The starting design was a 70-residue minibinder modelled against a bacterial protein of the glyoxalase/bleomycin resistance protein/dioxygenase superfamily. Its second helix lay across the target's β-strands, while its first helix met the target's C-terminal tail.

Target sequence: MRDPIFNETLQLGIVVRDLEATVRRYEEDYGIGPWTFAQIDLGEANNYREYGRPDERSNRIAVAWVGQVMWELIEPLDEEGIFAHFLSEKGEGIHHVAVGTPNFYETVAGTERENKLMLSCEFSGIDIAYLDTQRNLGVTIEIASGMPGDREDSDVT

Starting design: MSLPRQLKLIMDILADMVDVAQDGIENPETDPKVREILKVLFHQLRPAFFRARQERILAILNGEKDDDDQ

A model of the two together, with the target as the first chain:
């Protein structure tokens, strides 16, 4: 078995058409919350790069914690980004799982040999890349940089 | 002290604690009972770090300043 390159599940990303209505259903019907709202524009992130298609614009998000995993609802504000394309192709649903990795750039380089990147950027000190894995893994993988001091060859996991 | 600053301090503390735990886990002279306790700490402290990091991102996105000296 290969050494693991993903060490934690950090987030579940869910693309929706109507953020407030969806949050209301989570709260009222299932008791999931509270939710924190924000707006994010990955195109304004540092070192932003897209690979082969128009990039993300503004998205409205709402986040809540279910156990130690963040659930992120994403409402795209235009028709051009990866989340808008997901809605067009698959409708509402789970878009991605965010995972941590000890060495972001090594993991991305190794993964790129098998799958194409969709985008990468740096936001608030966190390196992020989305992998084009829907078709071969059934979900888009988002890789995020790990903790400061994470070790590549550790036997701890 | 602003929320993003408080979260940054917590992140730094948690990262330091995880690093110390990892040093102890990887030291071959660590007693096996101590190593098992350190593994528990390693696995419990890491999620706290990532939650603090995410909360800091949300605070910054919602307009809170990272450089508050209070």
């Amino acid at each position: 078995m290969r050494d693991p390159i993903f060490n934690e599940t950090l987030q579940l990303g869910i693309v929706v058409r109507d953020l407030e209505a969806t949050v209301r259903r989570y709260e009222e019907d299932y008791g999931i919350g509270p939710w924190t709202f924000a707006q994010i524009d990955l195109g304004e992130a540092n070192n932003y790069r897209e690979y082969g298609r128009p990039d993300e614009r503004s998205n409205r998000i709402a986040v809540a914690w279910v156990g130690q995993v963040m659930w992120e609802l994403i409402e795209p504000l235009d028709e051009e980004g990866i989340f808008a394309h997901f809605l067009s192709e698959k409708g509402e649903g789970i878009h991605h799982v965010a995972v941590g990795t000890p060495n972001f750039y090594e993991t991305v380089a190794g993964t790129e040999r098998e799958n194409k990147l969709m985008l990468s950027c740096e936001f608030s000190g966190i390196d992020i890349a989305y992998l084009d894995t829907q078709r071969n893994l059934g979900v888009t993988i988002e890789i995020a940089s790990g903790m400061p001091g994470d070790r590549e060859d550790s036997d701890v996991t | 002290m602003s929320l993003p600053r408080q979260l940054k301090l917590i992140m730094d503390i948690l990262a330091d604690m995880v690093d110390v735990a990892q040093d102890g886990i990887e030291n071959p002279e660590t007693d096996p009972k101590v190593r098992e306790i350190l593994k528990v700490l390693f696995h419990q402290l890491r999620p706290a770090f990532f939650r603090a990091r995410q909360e800091r991102i949300l605070a910054i996105l919602n307009g809170e300043k990272d450089d508050d000296d209070q």

On helix 2, binder R46 formed salt bridges with target E8 and D150, and binder F49 and F50 rested against target M147 and its neighbours. Binder R53 hydrogen-bonded to the backbone of target S145 and G146, and binder R51, Q54 and E55 gathered around target W65. Farther along, binder L58 and L61 covered a largely nonpolar patch that included target V63 and F123.

Every structure and outcome described here was computed, and none was measured in a laboratory. Each candidate was made from the best design so far, called the reference, and compared with it. All changes refer to binder positions.

The F42H+R46G+R53K+L58E candidate was assessed against the starting design, and its predicted binding was far worse. It could not be placed reliably on the target. Glycine removed the side chain that had paired with target E8 and D150, and glutamate put a charge where leucine had met target T36 and V63. Either could have been costly, but neither was separated from the other changes.

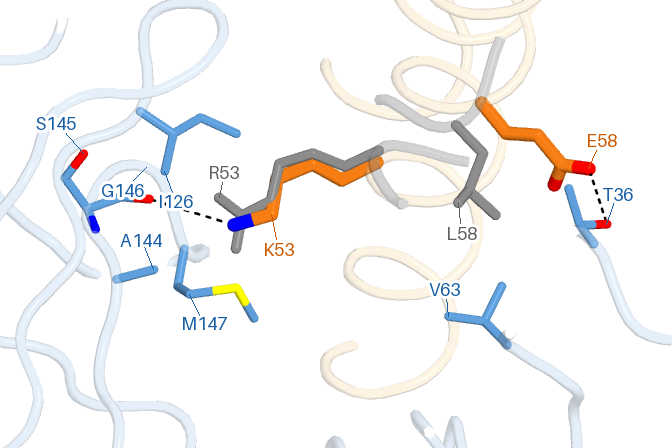
R53K and L58E near target T36, V63, I126, S145 and G146, with old side chains in gray, new ones in orange and target residues in blue. The close-ups each come from a single predicted structure, whose polar contacts are dashed; some don't hold up in repeat predictions, and the text doesn't count them.

The predicted effect of R51I on binding was an improvement, and this candidate became the reference. Isoleucine kept arginine's contact with target W65 and also reached target Q68. The binder shifted, bringing its A15 and V18 onto target P148 and its Q22 into a hydrogen bond with the backbone of target G149, while its D19 lost a salt bridge to target R151. The gain may have reflected this repositioning as much as local packing.

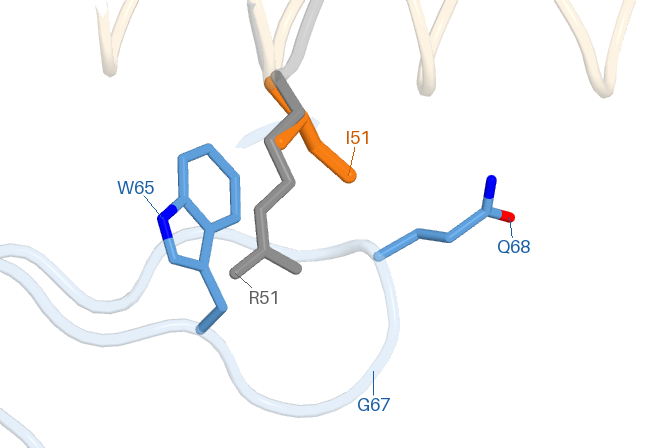
R51I beside target W65, G67 and Q68.

In summary, A15F+I51V+L61A+N62A was a predicted setback. Phenylalanine still touched target P148, and valine still touched target W65 and Q68. The alanines, however, gave up the packing against target F123 and the hydrogen bond to the backbone of target F37. A looser hold at the end of helix 2 was a plausible cause, although it was not isolated.

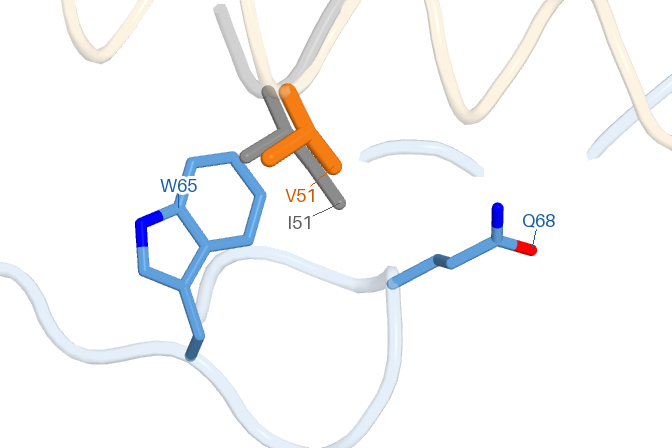
I51V beside target W65 and Q68.

Against the target, A15E+Q22R+H43R+F49Y made for an essentially unchanged binder in the prediction. Binder positions 15 and 49 kept their partners. Binder R22 lay against target G149 without the former hydrogen bond, and binder R43 lost histidine's contacts with target N7 and E8. Those interactions appeared dispensable here, unless gains and losses cancelled.

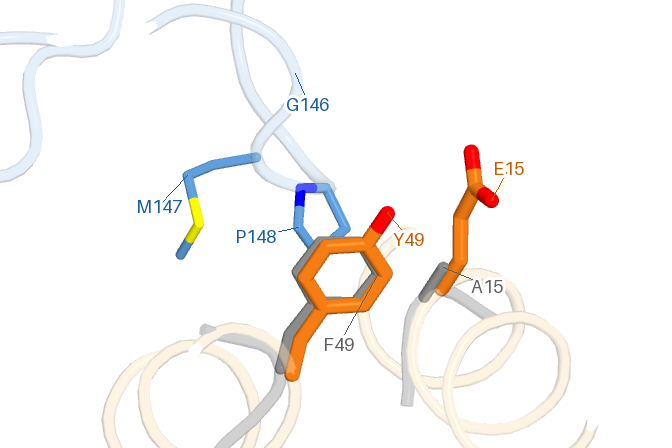
F49Y and A15E near target G146, M147 and P148.

The P28G+P47I+I51R+Q54M candidate was compared with the reference and predicted to bind better. It became the new reference, so arginine returned to binder position 51, touching target W65. Binder I47 contacted target E8 and Q68, binder M54 kept glutamine's partners, target W65 and M70, and binder Q44 gained a hydrogen bond to target Q68. Binder position 28, in a loop, had no lasting contact before or after. Removing a proline may have steadied helix 2, and methionine may have suited its nonpolar neighbours, but no single change could be credited.

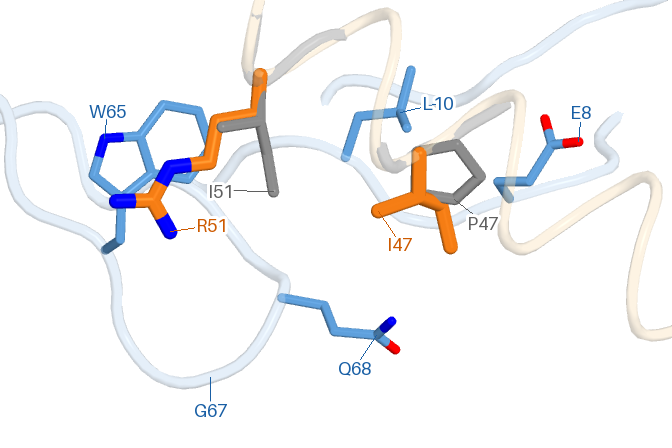
P47I and I51R near target E8, L10, W65 and Q68.

The effect of A15I on modelled binding was a large reduction. Alanine had sat against target P148, whereas isoleucine only grazed target G149. Binder V18 also left target P148, which met binder M11 instead. Since the larger glutamate had been tolerated in an earlier combination, the difficulty may have been isoleucine's branching close to the backbone more than size alone.

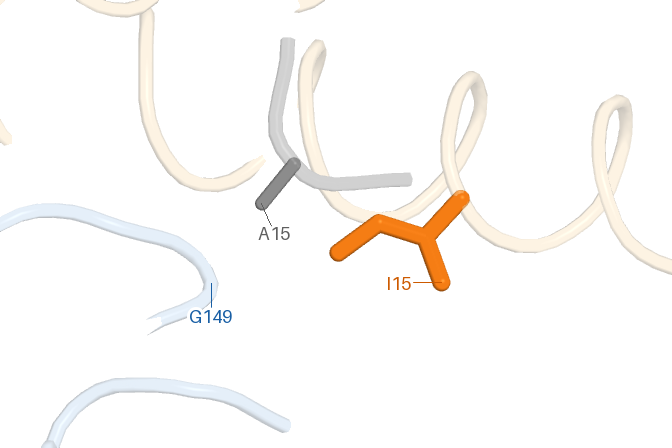
A15I near target G149, with the old binder laid onto the new pose.

E55L amounted to a neutral change in the prediction and was not kept. Leucine stayed against target W65 but could not reproduce glutamate's hydrogen bond to it, and binder F50 lost touch with the same ring. Nonpolar contact apparently served about as well as the polar interaction.

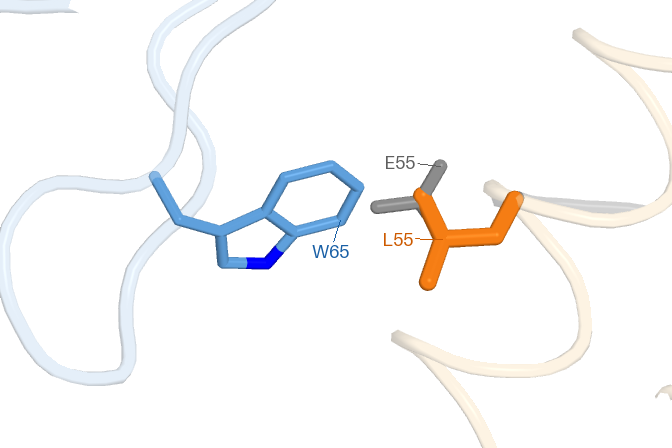
E55L beside target W65.

L58F gave a binder expected to perform about as well as the reference, which was retained. The ring kept leucine's contacts with target T36 and V63 and extended to target A38 and I61. Binder L61 lost target A38 in turn, so the larger side chain may have mostly redistributed the packing.

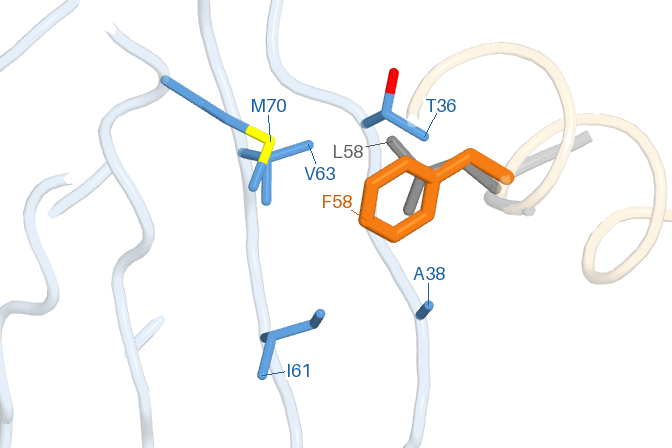
L58F among target T36, A38, I61, V63 and M70.

When F42N+F49R+F50G+L58S was assessed, its computed binding was far worse. No dependable bound arrangement emerged. In the reference, binder F50 had lain among target L10, W65, M70 and M147, binder F49 against target M147 and P148, and binder L58 against target T36 and V63. Stripping so much nonpolar surface at once probably undermined the interface, and glycine may also have weakened the helix.

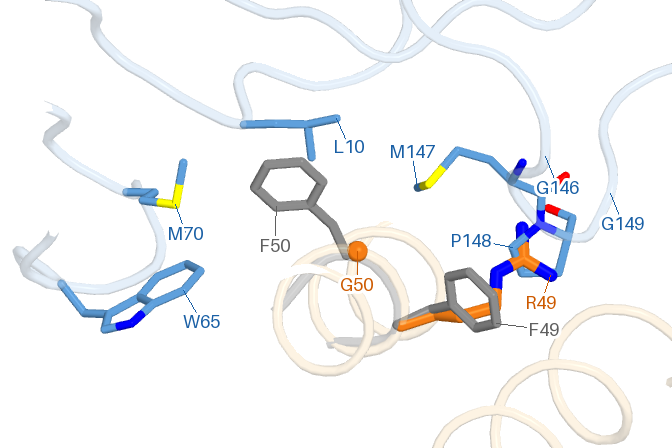
F50G and F49R near target L10, W65, M70, M147 and P148, with the candidate laid onto the reference pose.

The predicted effect of F49W was neutral. Tryptophan preserved the contacts with target M147 and P148 and added target G146. Meanwhile binder F50 lost target M147, and binder R53 lost its hydrogen bond to target G146. The bigger ring seemed to fit at some expense to its neighbours and was not carried forward.

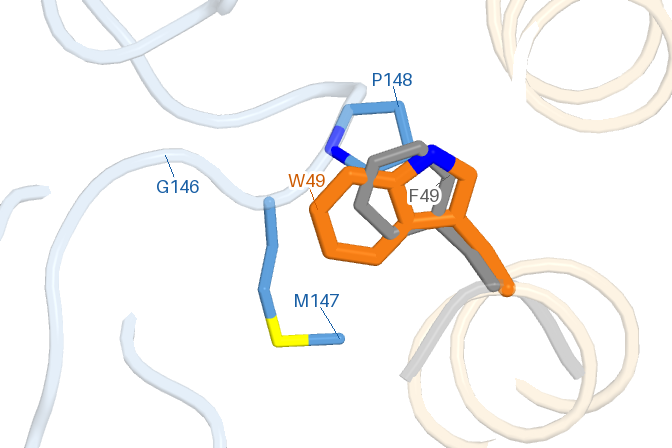
F49W beside target G146, M147 and P148.

Overall, V18E+Q22L+I47M+F50I was a large predicted setback. Binder E18 no longer rested on target P148, and binder L22 traded the hydrogen bond to target G149 for contact with target R151. Binder M47 kept target Q68 but exchanged target E8 for L10. Binder I50 touched target M147 and P148, having lost phenylalanine's reach to target L10, W65 and M70. Both helices were affected, so the damage could not be assigned to one position.

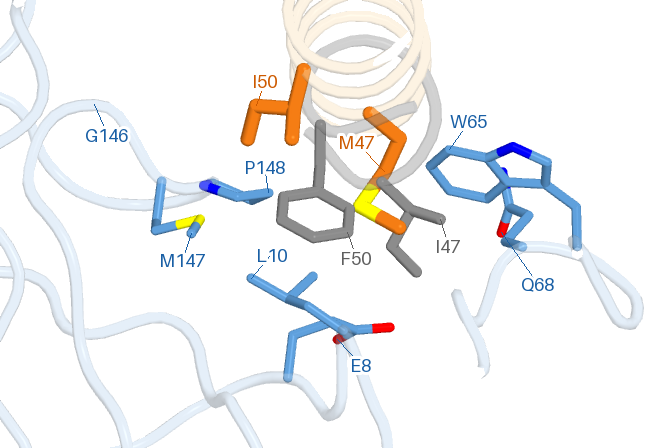
F50I and I47M near target E8, L10, W65, Q68, M147 and P148.

Q22L alone made for a far worse binder in the prediction. Leucine could not replace glutamine's hydrogen bond to the backbone of target G149 and found no stable partner. Target P148 now met binder K8 and M11 in place of binder A15 and V18. Arginine had also lacked the hydrogen bond in an earlier, neutral combination, but had stayed against target G149. A polar side chain able to remain beside this loop may therefore have mattered more than the bond itself.

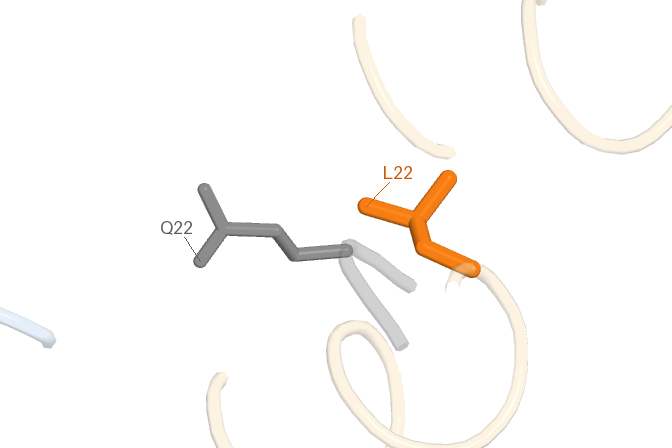
Q22L, with the old binder laid onto the new pose and no target residue near enough to draw.

The F50P+R53K+E55A+N62L candidate was weighed against the reference, and its modelled binding was far worse. Its position on the target was too uncertain to assign contacts. The changes removed the central aromatic ring and replaced side chains that had hydrogen-bonded to target S145, G146, W65 and F37. Proline might also have distorted helix 2, although the individual contributions remained unknown.

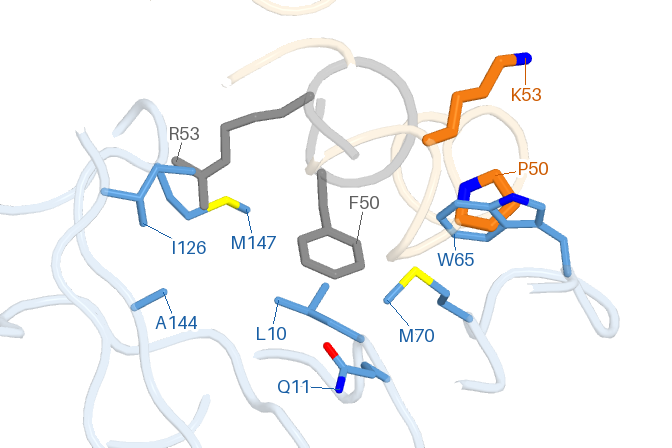
F50P and R53K near target L10, W65, M70, I126 and M147, with the candidate laid onto the reference pose.

The effect of F49Y on computed binding was neutral, and phenylalanine was retained. Tyrosine made the same contacts with target M147 and P148, suggesting that the ring did the work and the hydroxyl added little.

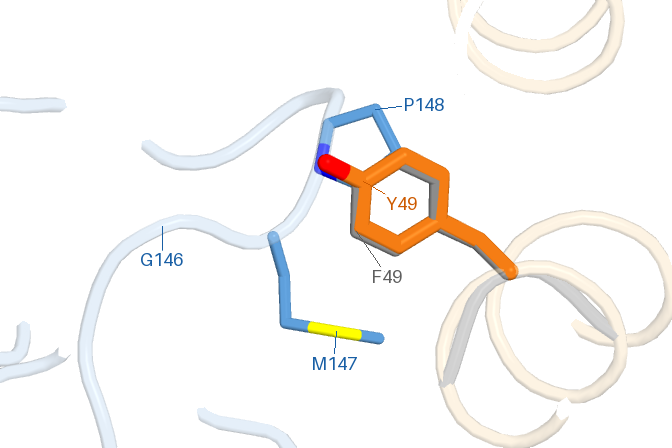
F49Y beside target G146, M147 and P148.

R46F was, in sum, a large predicted setback. Arginine had formed salt bridges with target E8 and D150 and a hydrogen bond to the backbone of target P148. Phenylalanine could make none of these, although it touched target F6, E8, L10, M147 and P148. The binder moved, and its A15 and V18 left target P148. Broader packing apparently did not compensate for losing a positive charge between acidic residues.

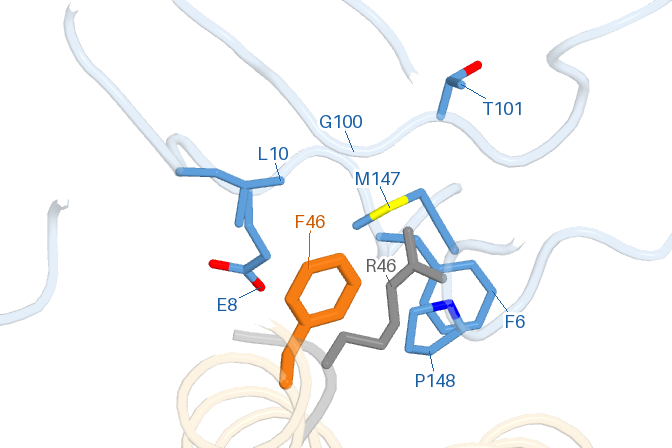
R46F among target F6, E8, L10, M147 and P148.

A15S yielded a binder with about the same predicted binding and was not adopted. Serine only brushed target P148, where alanine had rested, but the other contacts held. Its small size probably let helix 1 stay in place.

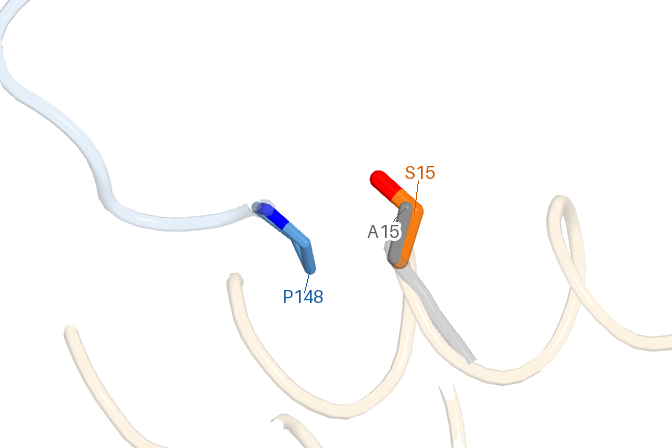
A15S beside target P148.

The R46V candidate was compared with the reference and predicted to bind worse. Valine touched target E8 and P148 but offered neither the salt bridges nor the backbone hydrogen bond. Binder A15 also lost target P148, and binder I57 lost target S124. Together with R46F, this suggested that the site favored arginine's charge and hydrogen bonding over nonpolar side chains, whether large or small.

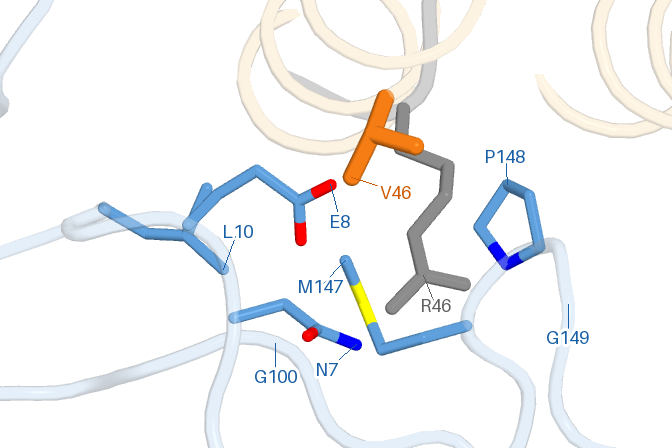
R46V near target N7, E8, L10, M147 and P148.

The predicted effect of F42I was neutral, leaving the reference in place. Phenylalanine had touched target G149, whereas isoleucine made no persistent contact, and binder A15 slipped off target P148. Neither contact seemed essential.

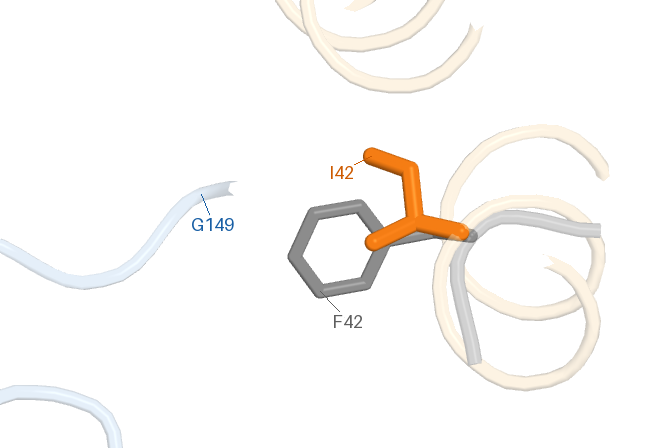
F42I near target G149.

The best design overall came from P28G+P47I+I51R+Q54M. Because I51R reversed the earlier R51I, it differed from the start only by P28G+P47I+Q54M. It was predicted to bind far better than the starting design, and its interface was modelled with confidence.

Final design: MSLPRQLKLIMDILADMVDVAQDGIENGETDPKVREILKVLFHQLRIAFFRARMERILAILNGEKDDDDQ

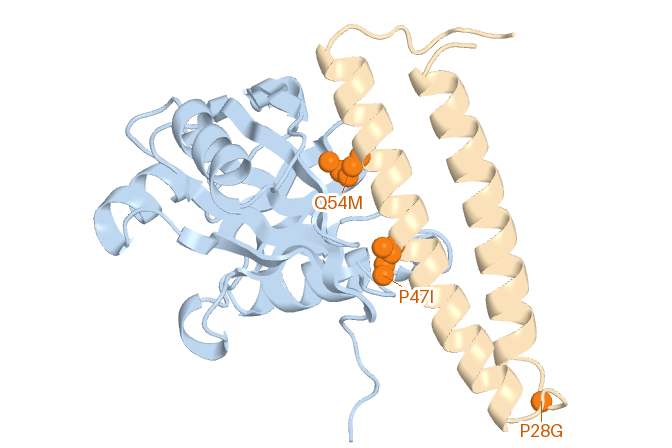
The whole final complex, with the target in pale blue, the binder in pale orange and side chains that differ from the start as orange spheres.

The predictions favored a helix laid across the target's strands, with a nonpolar centre flanked by polar anchors. Single changes gave the clearest support to arginine at binder position 46, between target E8 and D150, to glutamine at binder position 22, beside target G149, and to alanine or serine at binder position 15, facing target P148. Combined changes gave less direct support to binder F50 among target L10, W65, M70 and M147, to binder G28, I47 and M54 as a group, and to keeping binder R53, L61 and N62.

There was more freedom at binder position 49, which accepted phenylalanine, tyrosine or tryptophan, at 58 (leucine or phenylalanine), at 55 (glutamate or leucine) and at 42 (phenylalanine or isoleucine). The predictions disfavored nonpolar replacements at binder positions 22 and 46, isoleucine at 15, and combinations that removed the ring at 50 or put a polar side chain at 58.